Antibody Fv swaps against a Thermococcus DUF86 protein

The target is a DUF86 domain-containing protein from Thermococcus.

Target sequence: MKVRELLEILDETIAAVRIAIVSNQQRALESPHTSYEFTQRAIELQEDLDDLLKARDLLTRLDPEDDVENHFSREELEKFLKLLELLQKADAHAY

Starting Fv, numbered sequentially along each chain: VH: EVQLVESGGGLVKPGGSLKLSCAASGFSFSSSWMSWVRQTPEKRLEWVAMINRDGSNKYYPDSVKGRFTISRDNAKNTLYLQMSSLRSEDTAMYYCARGGRLSGFDYWGQGTLVTVSA VL: DIQMTQSPASQSASLGESVTITCLASQTVGEILAWYQQKPGKSPQLLIYAADLLQDGVPSRFSGSGSGTKFSFKISSLQAEDFVSYYCQQSNSYPYTFGGGTKLEIK

Modelled complex:
């Protein structure tokens, strides 16, 4: 896997999290009885977004054609990719 | 080395109040979500409070909402739990725990015992 | 609230055997489920997060699987130190909730 390919997955994840934040904020406005829960979820997602943006900043400093495994162990990469996948599904539990 | 050290537990009568503290070291406290989790005498685990990084949001289950207040002082690397209107069912070992939604609670203190008895 | 039904409550096994513990959620929790070990007189310790990710420093004989409402935790080749208590916990939805625990006993 090249660094540019990991950045693509990270950017897709960032986009999904931004959508989930807006979705939860809209649901909070539309659902006064459960607005607390949607507001809390939006705040959690905002902090996840901040972490993703920090990770993006670090990765953009690497050569985009370098192999990711020159910078991260296979175990670290597998865990990171799993966490990105879970964040891409963030809106699935925003009911 | 990550360390979480709870204090402030003790014996209190129903309706009483108690404030727990958790001293944190060995990690960036201000970058971490923090929780209080209790374990009853029956060994049941119950999450009772969570606070985000800057303390702007606090989360509670209905069983303690309105009676317990979580807070943090990031300058002192300390987490707090103010308990009021204590009931016998609040008797438990209270743990300070680090972690959030995706990571689970990856580090726990040793606990401080709260006993609520007439 | 999401109820976590953990089974069995107690399990006997011998050294070198494998055991499986199950948690059922009353609603979907996606993959946002953790497993903890608790030794007598100690606080819980995280073993597995995100259903199947092994926490750093945890032996590979521990594993987790599942998604949605049904989750499994497996210990392969049981060691003497494994005969303690285990808990599942969901953190997908507020409030976060734990299973009732499983005590693993040596036979």
């Amino acid at each position: 896997m090249k660094v540019r390919e990991l950045l693509e997955i990270l950017d897709e994840t960032i986009a999904a999290v931004r959508i989930a934040i807006v979705s939860n904020q809209q649901r909070a406005l539309e659902s006064p009885h459960t607005s607390y829960e949607f507001t809390q979820r939006a705040i959690e997602l905002q902090e996840d977004l901040d972490d993703l943006l920090k990770a993006r900043d670090l990765l953009t400093r690497l050569d985009p054609e370098d192999d990711v495994e020159n910078h991260f162990s296979r175990e670290e990469l597998e865990k990171f990719l799993k966490l990105l996948e879970l964040l891409q599904k963030a809106d699935a539990h925003a009911y | 080395e990550v360390q979480l050290v709870e204090s402030g537990g003790g014996l209190v009568k129903p309706g009483g109040s108690l404030k727990l503290s958790c001293a944190a070291s060995g990690f960036s406290f201000s970058s971490s979500w923090m929780s209080w989790v209790r374990q009853t005498p029956e060994k049941r685990l119950e999450w009772v409070a969570m606070i985000n990084r800057d303390g702007s949001n606090k989360y509670y289950p209905d069983s303690v909402k309105g009676r317990f207040t979580i807070s943090r002082d990031n300058a002192k690397n300390t987490l707090y739990l103010q308990m009021s209107s204590l009931r016998s069912e609040d008797t438990a070992m209270y743990y300070c725990a680090r972690g959030g939604r995706l990571s689970g609670f990856d580090y726990w203190g040793q606990g401080t015992l709260v006993t609520v008895s007439a | 609230d999401i109820q976590m039904t953990q089974s069995p409550a107690s399990q006997s096994a011998s050294l070198g055997e494998s055991v499986t513990i199950t948690c059922l959620a009353s609603q979907t929790v996606g993959e946002i489920l953790a497993w903890y070990q608790q030794k007598p007189g100690k606080s819980p310790q995280l073993l597995i997060y995100a259903a199947d990710l092994l926490q750093d420093g945890v032996p590979s004989r521990f594993s987790g699987s599942g998604s949605g409402t049904k989750f499994s935790f497996k210990i392969s080749s049981l060691q003497a130190e494994d005969f303690v208590s285990y808990y599942c916990q969901q953190s997908n939805s507020y409030p976060y909730t734990f299973g009732g625990g499983t005590k693993l006993e040596i036979k």

All structures and binding effects here are computed, not measured.

Round 1 is VH Ser28→Thr, VH Asn57→Thr and VH Gly100→Lys — predicted call: better. In CDR-H3, VH Lys100 forms salt bridges with target Asp48 and Asp51, where glycine had no lasting contact. In CDR-H2, VH position 57 moves its packing from target Ile43 to Gln40, which also gains a hydrogen bond from the VH Lys58 backbone. VH position 28 stays off the interface. Placing a positive charge beside two carboxylates is a plausible source of the gain, though this round cannot separate the swaps. All three carry forward.

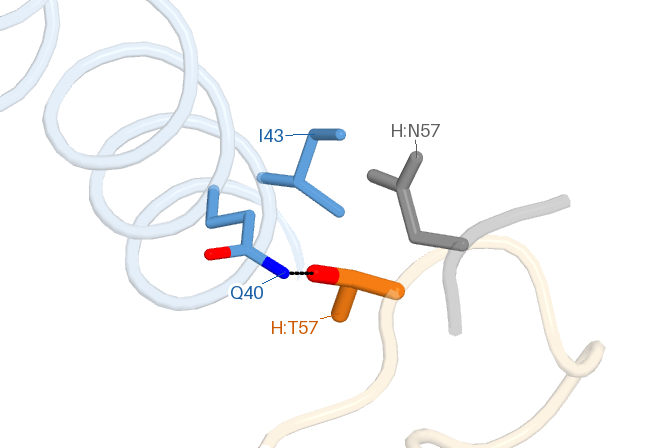
VH Asn57→Thr beside target Gln40 and Ile43, with the old side chain gray, the new one orange and target residues blue. Only one of the repeated predictions is pictured each time, with dashes for its possible hydrogen bonds; the discussion ignores those that don't recur across predictions.

In round 2, the VL Asp52→Trp substitution sharply reduces predicted affinity. This CDR-L2 aspartate pairs with target Lys82, whereas tryptophan rests against target Lys89. The pose shifts, and VL Glu31 also loses its bridge to target Lys82. A bulky neutral ring seems a poor replacement for charge pairing here, so aspartate stays.

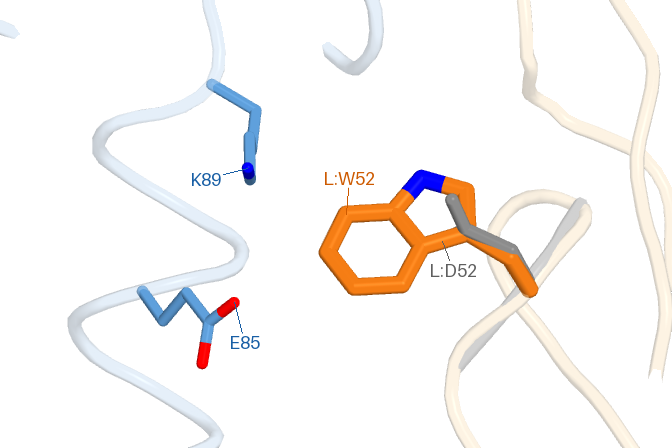
VL Asp52→Trp near target Glu85 and Lys89, with the old binder overlaid on the new pose.

Round 3 evaluates VH Arg53→Pro, VH Thr57→Trp and VH Lys58→Arg, all in CDR-H2, and the result is modelled as a much looser binder than the running best. Proline gives up arginine's salt bridges to target Glu47 and Asp51. Tryptophan contacts target Gln40 and Ile43, but VH Arg58 makes no persistent contact and the Fv moves. Losing the charge pairs may outweigh the added packing. None is kept.

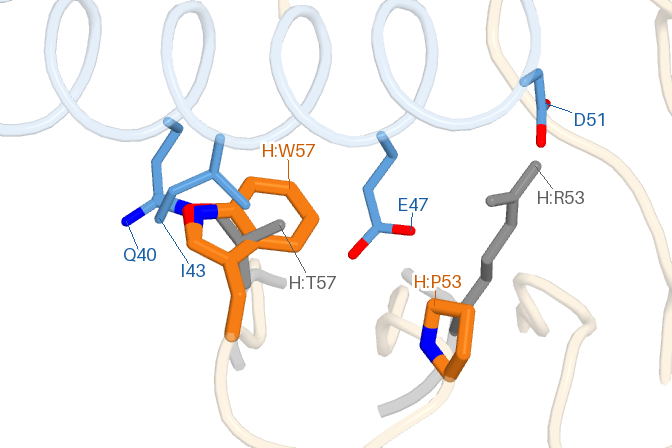
VH Thr57→Trp and VH Arg53→Pro with target Gln40, Ile43, Glu47 and Asp51.

In round 4, VH Leu102→Ile, VL Leu53→Val and VL Asp56→Gly produce far looser predicted binding than the running best. Isoleucine still sits against target Leu86 and Leu87, so the trouble more likely lies in CDR-L2. There, valine no longer reaches target Lys79, glycine cannot form a salt bridge with it, and the loop's backbone hydrogen bonds to target Lys79 and Lys82 disappear. The set is dropped.

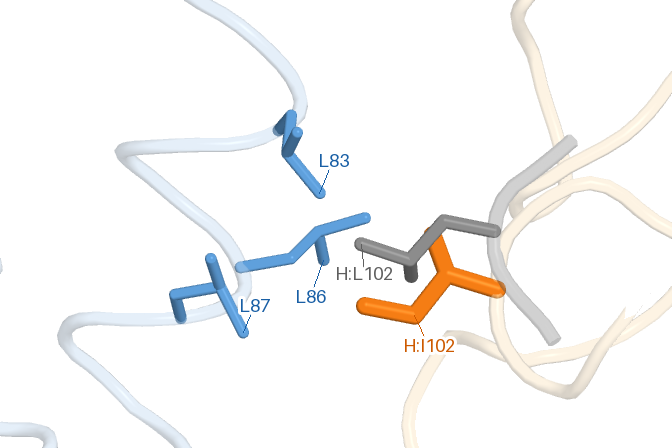
VH Leu102→Ile beside target Leu83, Leu86 and Leu87.

Carrying VH Thr57→Tyr in round 5, the Fv is expected to be a weaker binder than the running best. The ring touches target Ile43 as well as Gln40, while the VH Lys58 backbone lets go of target Gln40. Extra bulk may disturb how the loop sits, although the contacts do not settle the cause. Threonine stays.

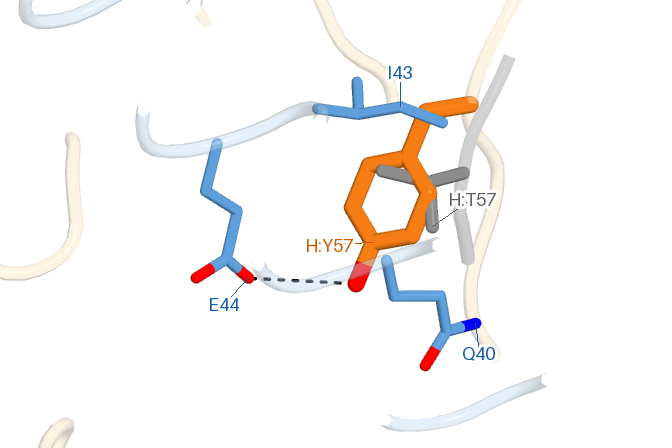
VH Thr57→Tyr with target Gln40, Ile43 and Glu44.

In round 6, VL Glu31→Asp appears detrimental to modelled binding. This CDR-L1 glutamate bridges target Lys82 and Lys89. Aspartate keeps the first bridge and the packing against target Leu86, but loses the second bridge. The charge is unchanged, so its shorter reach is the likely problem. Glutamate stays.

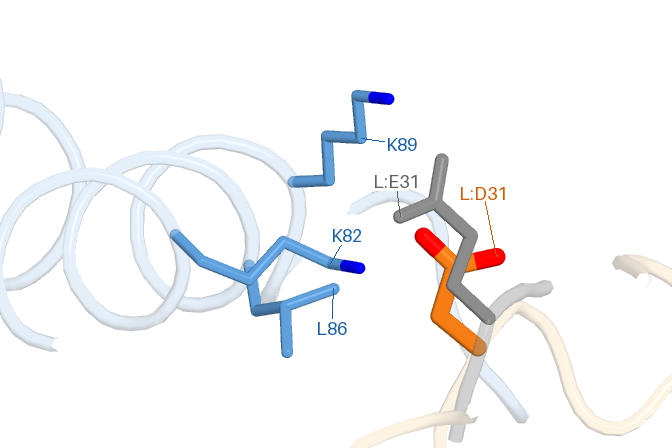
VL Glu31→Asp with target Lys82, Leu86 and Lys89.

Round 7 is VH Lys100→Leu — predicted call: far worse. Both salt bridges, to target Asp48 and Asp51, vanish, and the nonpolar leucine only grazes Asp48. As a lone swap, this is good support for the idea that the acidic patch favors a positive partner. Lysine stays.

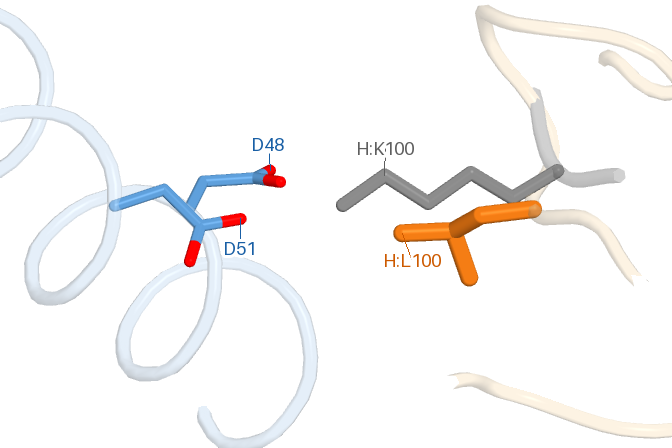
VH Lys100→Leu facing target Asp48 and Asp51.

In round 8, the VH Trp33→His substitution enhances predicted affinity. In CDR-H1, histidine preserves the packing against target Glu44 and the hydrogen bond to target Glu47, but no longer lies against the latter. VH Asn52 now packs there, VH Arg53 trades its salt bridge to that glutamate for a backbone hydrogen bond, and VH Thr57 reaches target Ile43. The smaller ring may let CDR-H2 settle closer. This becomes the running best.

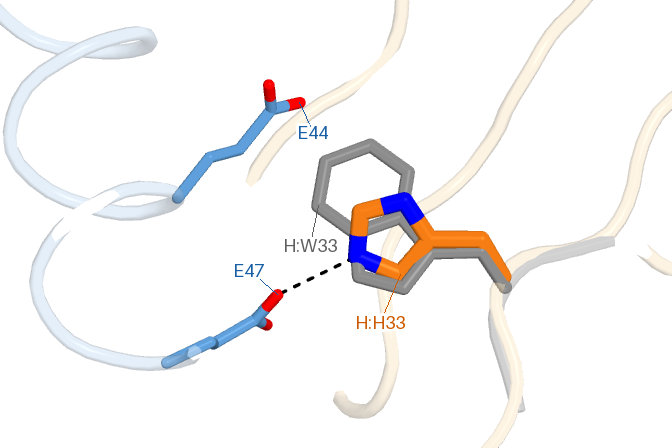
VH Trp33→His beside target Glu44 and Glu47.

Round 9 evaluates VH Tyr59→Ser, and the result is predicted to be a tighter binder than the running best. The CDR-H2 tyrosine lies against target Gln40 and Glu44 and hydrogen-bonds to the latter, while serine simply hydrogen-bonds to Gln40. VH Arg53 gains a bond to the backbone of target Glu47, and VH Lys58 loses its bond to target Gln40. The contacts give no clear explanation, though reduced crowding is possible. Serine carries forward.

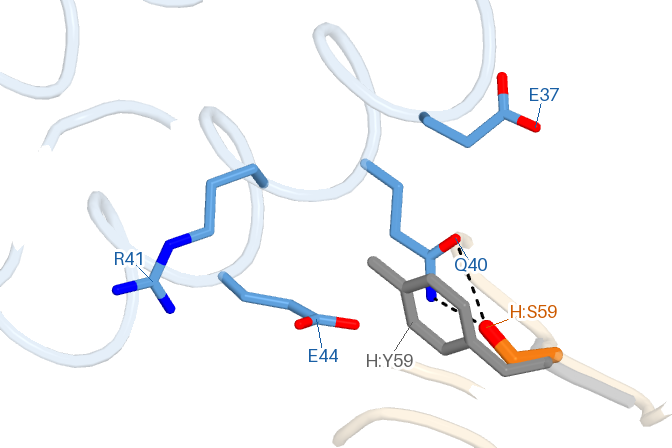
VH Tyr59→Ser among target Glu37, Gln40, Arg41 and Glu44.

In round 10, VH Arg53→Lys, VL Ile32→Leu and VL Tyr94→Arg produce much looser computed binding than the running best. Lysine retains the charge but loses arginine's hydrogen bonds to target Glu47 and its bridge to target Asp51, suggesting that the guanidinium group's shape and reach matter. VL Leu32 only brushes target Leu86, where isoleucine packed. In CDR-L3, VL Arg94 forms a salt bridge with target Glu44 in place of tyrosine's packing and hydrogen bond. All three are discarded.

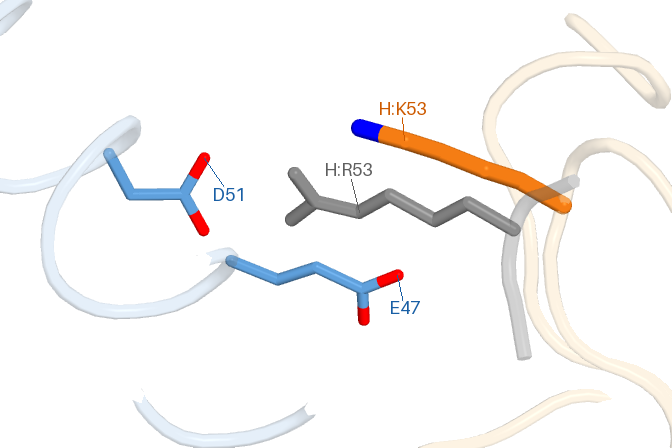
VH Arg53→Lys with target Glu47 and Asp51.

Carrying VH Thr57→His, VL Glu31→Tyr and VL Leu53→Lys in round 11, the Fv is expected to bind far more weakly than the running best. Histidine lacks the hydrogen bond threonine now makes to target Glu44. In a shifted pose, both VL side chains leave target Lys82: tyrosine turns to target Lys89, and lysine pairs with target Glu85 while sitting near the like-charged Lys89. Making VL more positive probably suits this lysine-rich helix poorly. The running best stands.

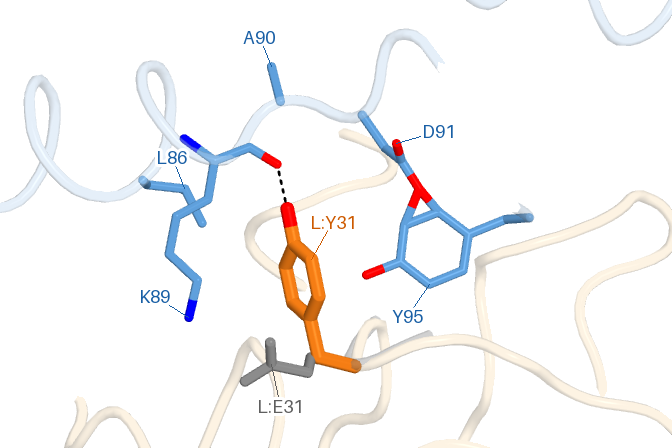
VL Glu31→Tyr near target Leu86, Lys89 and Tyr95, with the old binder overlaid on the new pose.

In round 12, the combination of VH Arg53→Phe, VL Leu53→Tyr and VL Tyr94→Lys appears highly detrimental to predicted binding. Phenylalanine abandons target Glu47 and Asp51, and VL Tyr53 keeps target Lys82 but loses Lys79. VL Lys94 bridges to target Glu47 as the Fv repositions, while VH His33 and VH Asn52 lose their hydrogen bonds to it. The new bridge seemingly cannot replace that network, and nothing carries forward.

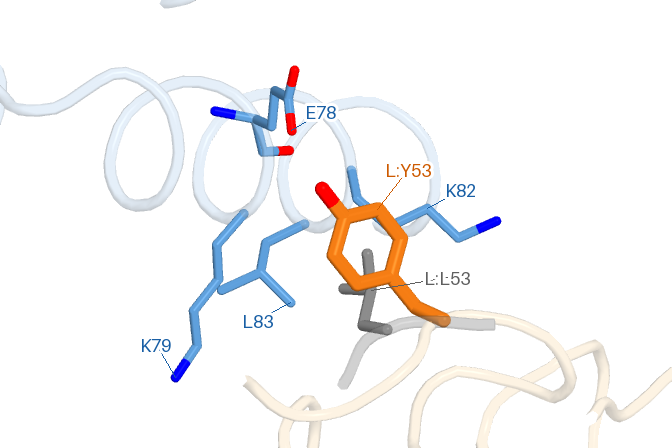
VL Leu53→Tyr with target Glu78, Lys79, Lys82 and Leu83.

Round 13 is VH His33→Arg, VH Arg53→Ala and VL Tyr94→Lys — predicted call: worse. Alanine leaves target Glu47 and Asp51, and VH Arg33 bridges both instead, perhaps compensating in part. However, the pose changes, VH Thr57 loses target Gln40 and Glu44, and VL Lys94 keeps contact with target Glu44 but not Gln40. The set is dropped.

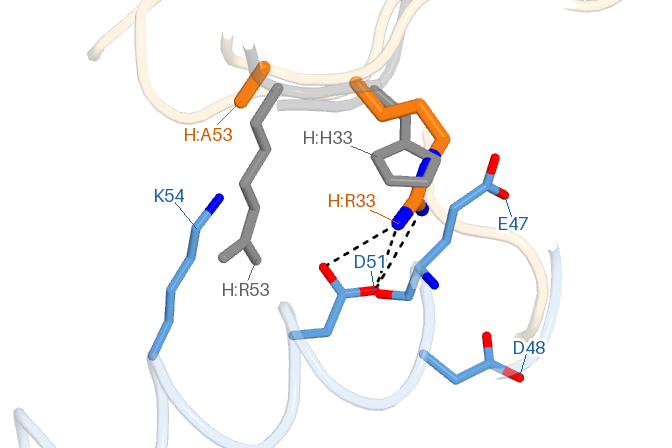
VH His33→Arg and VH Arg53→Ala near target Glu47, Asp48, Asp51 and Lys54, with the old binder overlaid on the new pose.

In round 14, the VH Asn52→Ile, VL Asp56→Leu and VL Tyr94→Arg substitutions reduce computed affinity. Isoleucine still touches target Glu47 but cannot supply asparagine's hydrogen bond, and leucine forfeits the bridge to target Lys79. VL Arg94 stays against target Glu44 and pairs with Glu47 in an altered pose, while VH His33 loses both. Nonpolar side chains probably fit these charged partners poorly. None is retained.

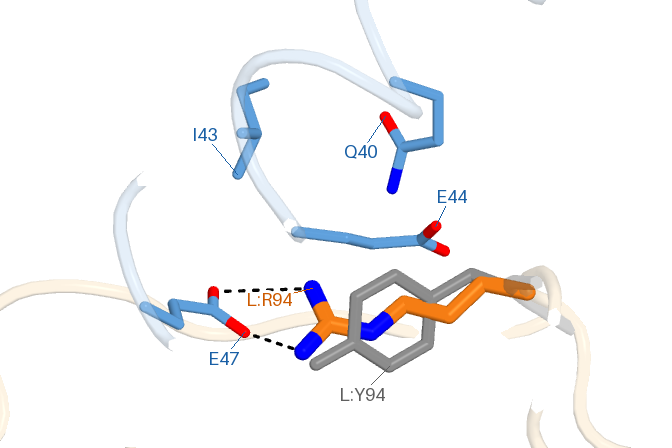
VL Tyr94→Arg near target Gln40, Ile43, Glu44 and Glu47, with the old binder overlaid on the new pose.

Round 15 evaluates VH His33→Trp, VH Thr57→Glu and VL Tyr94→Phe, and the result is modelled as a far looser binder than the running best. Tryptophan again covers target Glu47, and VH Asn52 and VH Arg53 lose their packing and hydrogen bonds there, respectively, consistent with the crowding suggested in round 8. The other swaps each remove a hydroxyl and a hydrogen bond to target Glu44, with phenylalanine moving to target Tyr36 and Glu37. Any of these could contribute, and all are discarded.

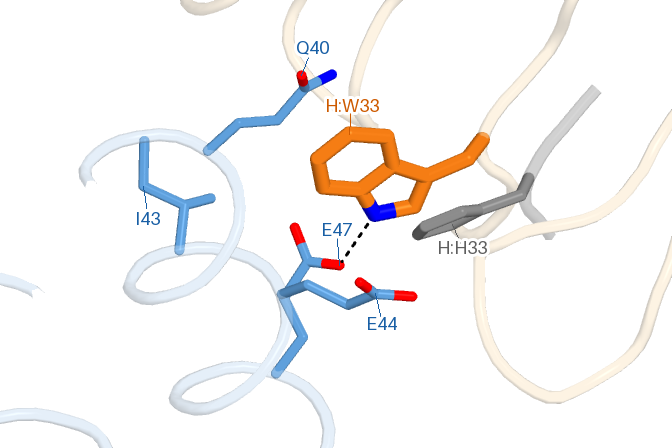
VH His33→Trp with target Gln40, Ile43, Glu44 and Glu47.

The best design overall comes from round 9. It carries VH Ser28→Thr, Trp33→His, Asn57→Thr, Tyr59→Ser and Gly100→Lys, with VL unchanged. It is predicted to bind far better than the starting Fv, with a confidently modelled interface.

Final sequence: VH: EVQLVESGGGLVKPGGSLKLSCAASGFTFSSSHMSWVRQTPEKRLEWVAMINRDGSTKSYPDSVKGRFTISRDNAKNTLYLQMSSLRSEDTAMYYCARGKRLSGFDYWGQGTLVTVSA VL: DIQMTQSPASQSASLGESVTITCLASQTVGEILAWYQQKPGKSPQLLIYAADLLQDGVPSRFSGSGSGTKFSFKISSLQAEDFVSYYCQQSNSYPYTFGGGTKLEIK

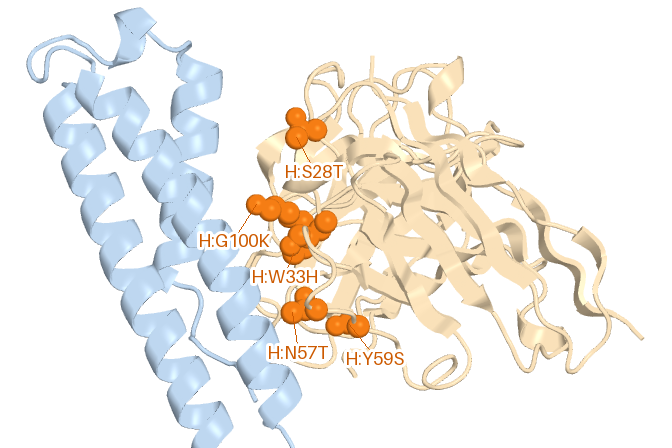
The final complex, with the target pale blue, the binder pale orange and side chains that differ from the start as orange spheres.

The predictions favor positive side chains facing target Glu47, Asp48 and Asp51: lysine at VH 100 and probably arginine at VH 53, which is only ever swapped alongside other residues. Around target Gln40, Glu44 and Glu47, they favor compact hydrogen-bonding residues, namely VH His33, Thr57 and Ser59. VH Asn52 and VL Tyr94 add to that network, though the evidence for them comes from combined swaps.

Against target Lys79, Lys82 and Lys89, the predictions favor an acidic VL surface made of Glu31, Asp52 and probably Asp56, with VH Leu102, VL Ile32 and VL Leu53 supplying nonpolar packing along the same helix. They argue against large aromatics at VH 33, 57 and 59, shortening VL Glu31, and replacing salt-bridging residues with nonpolar ones.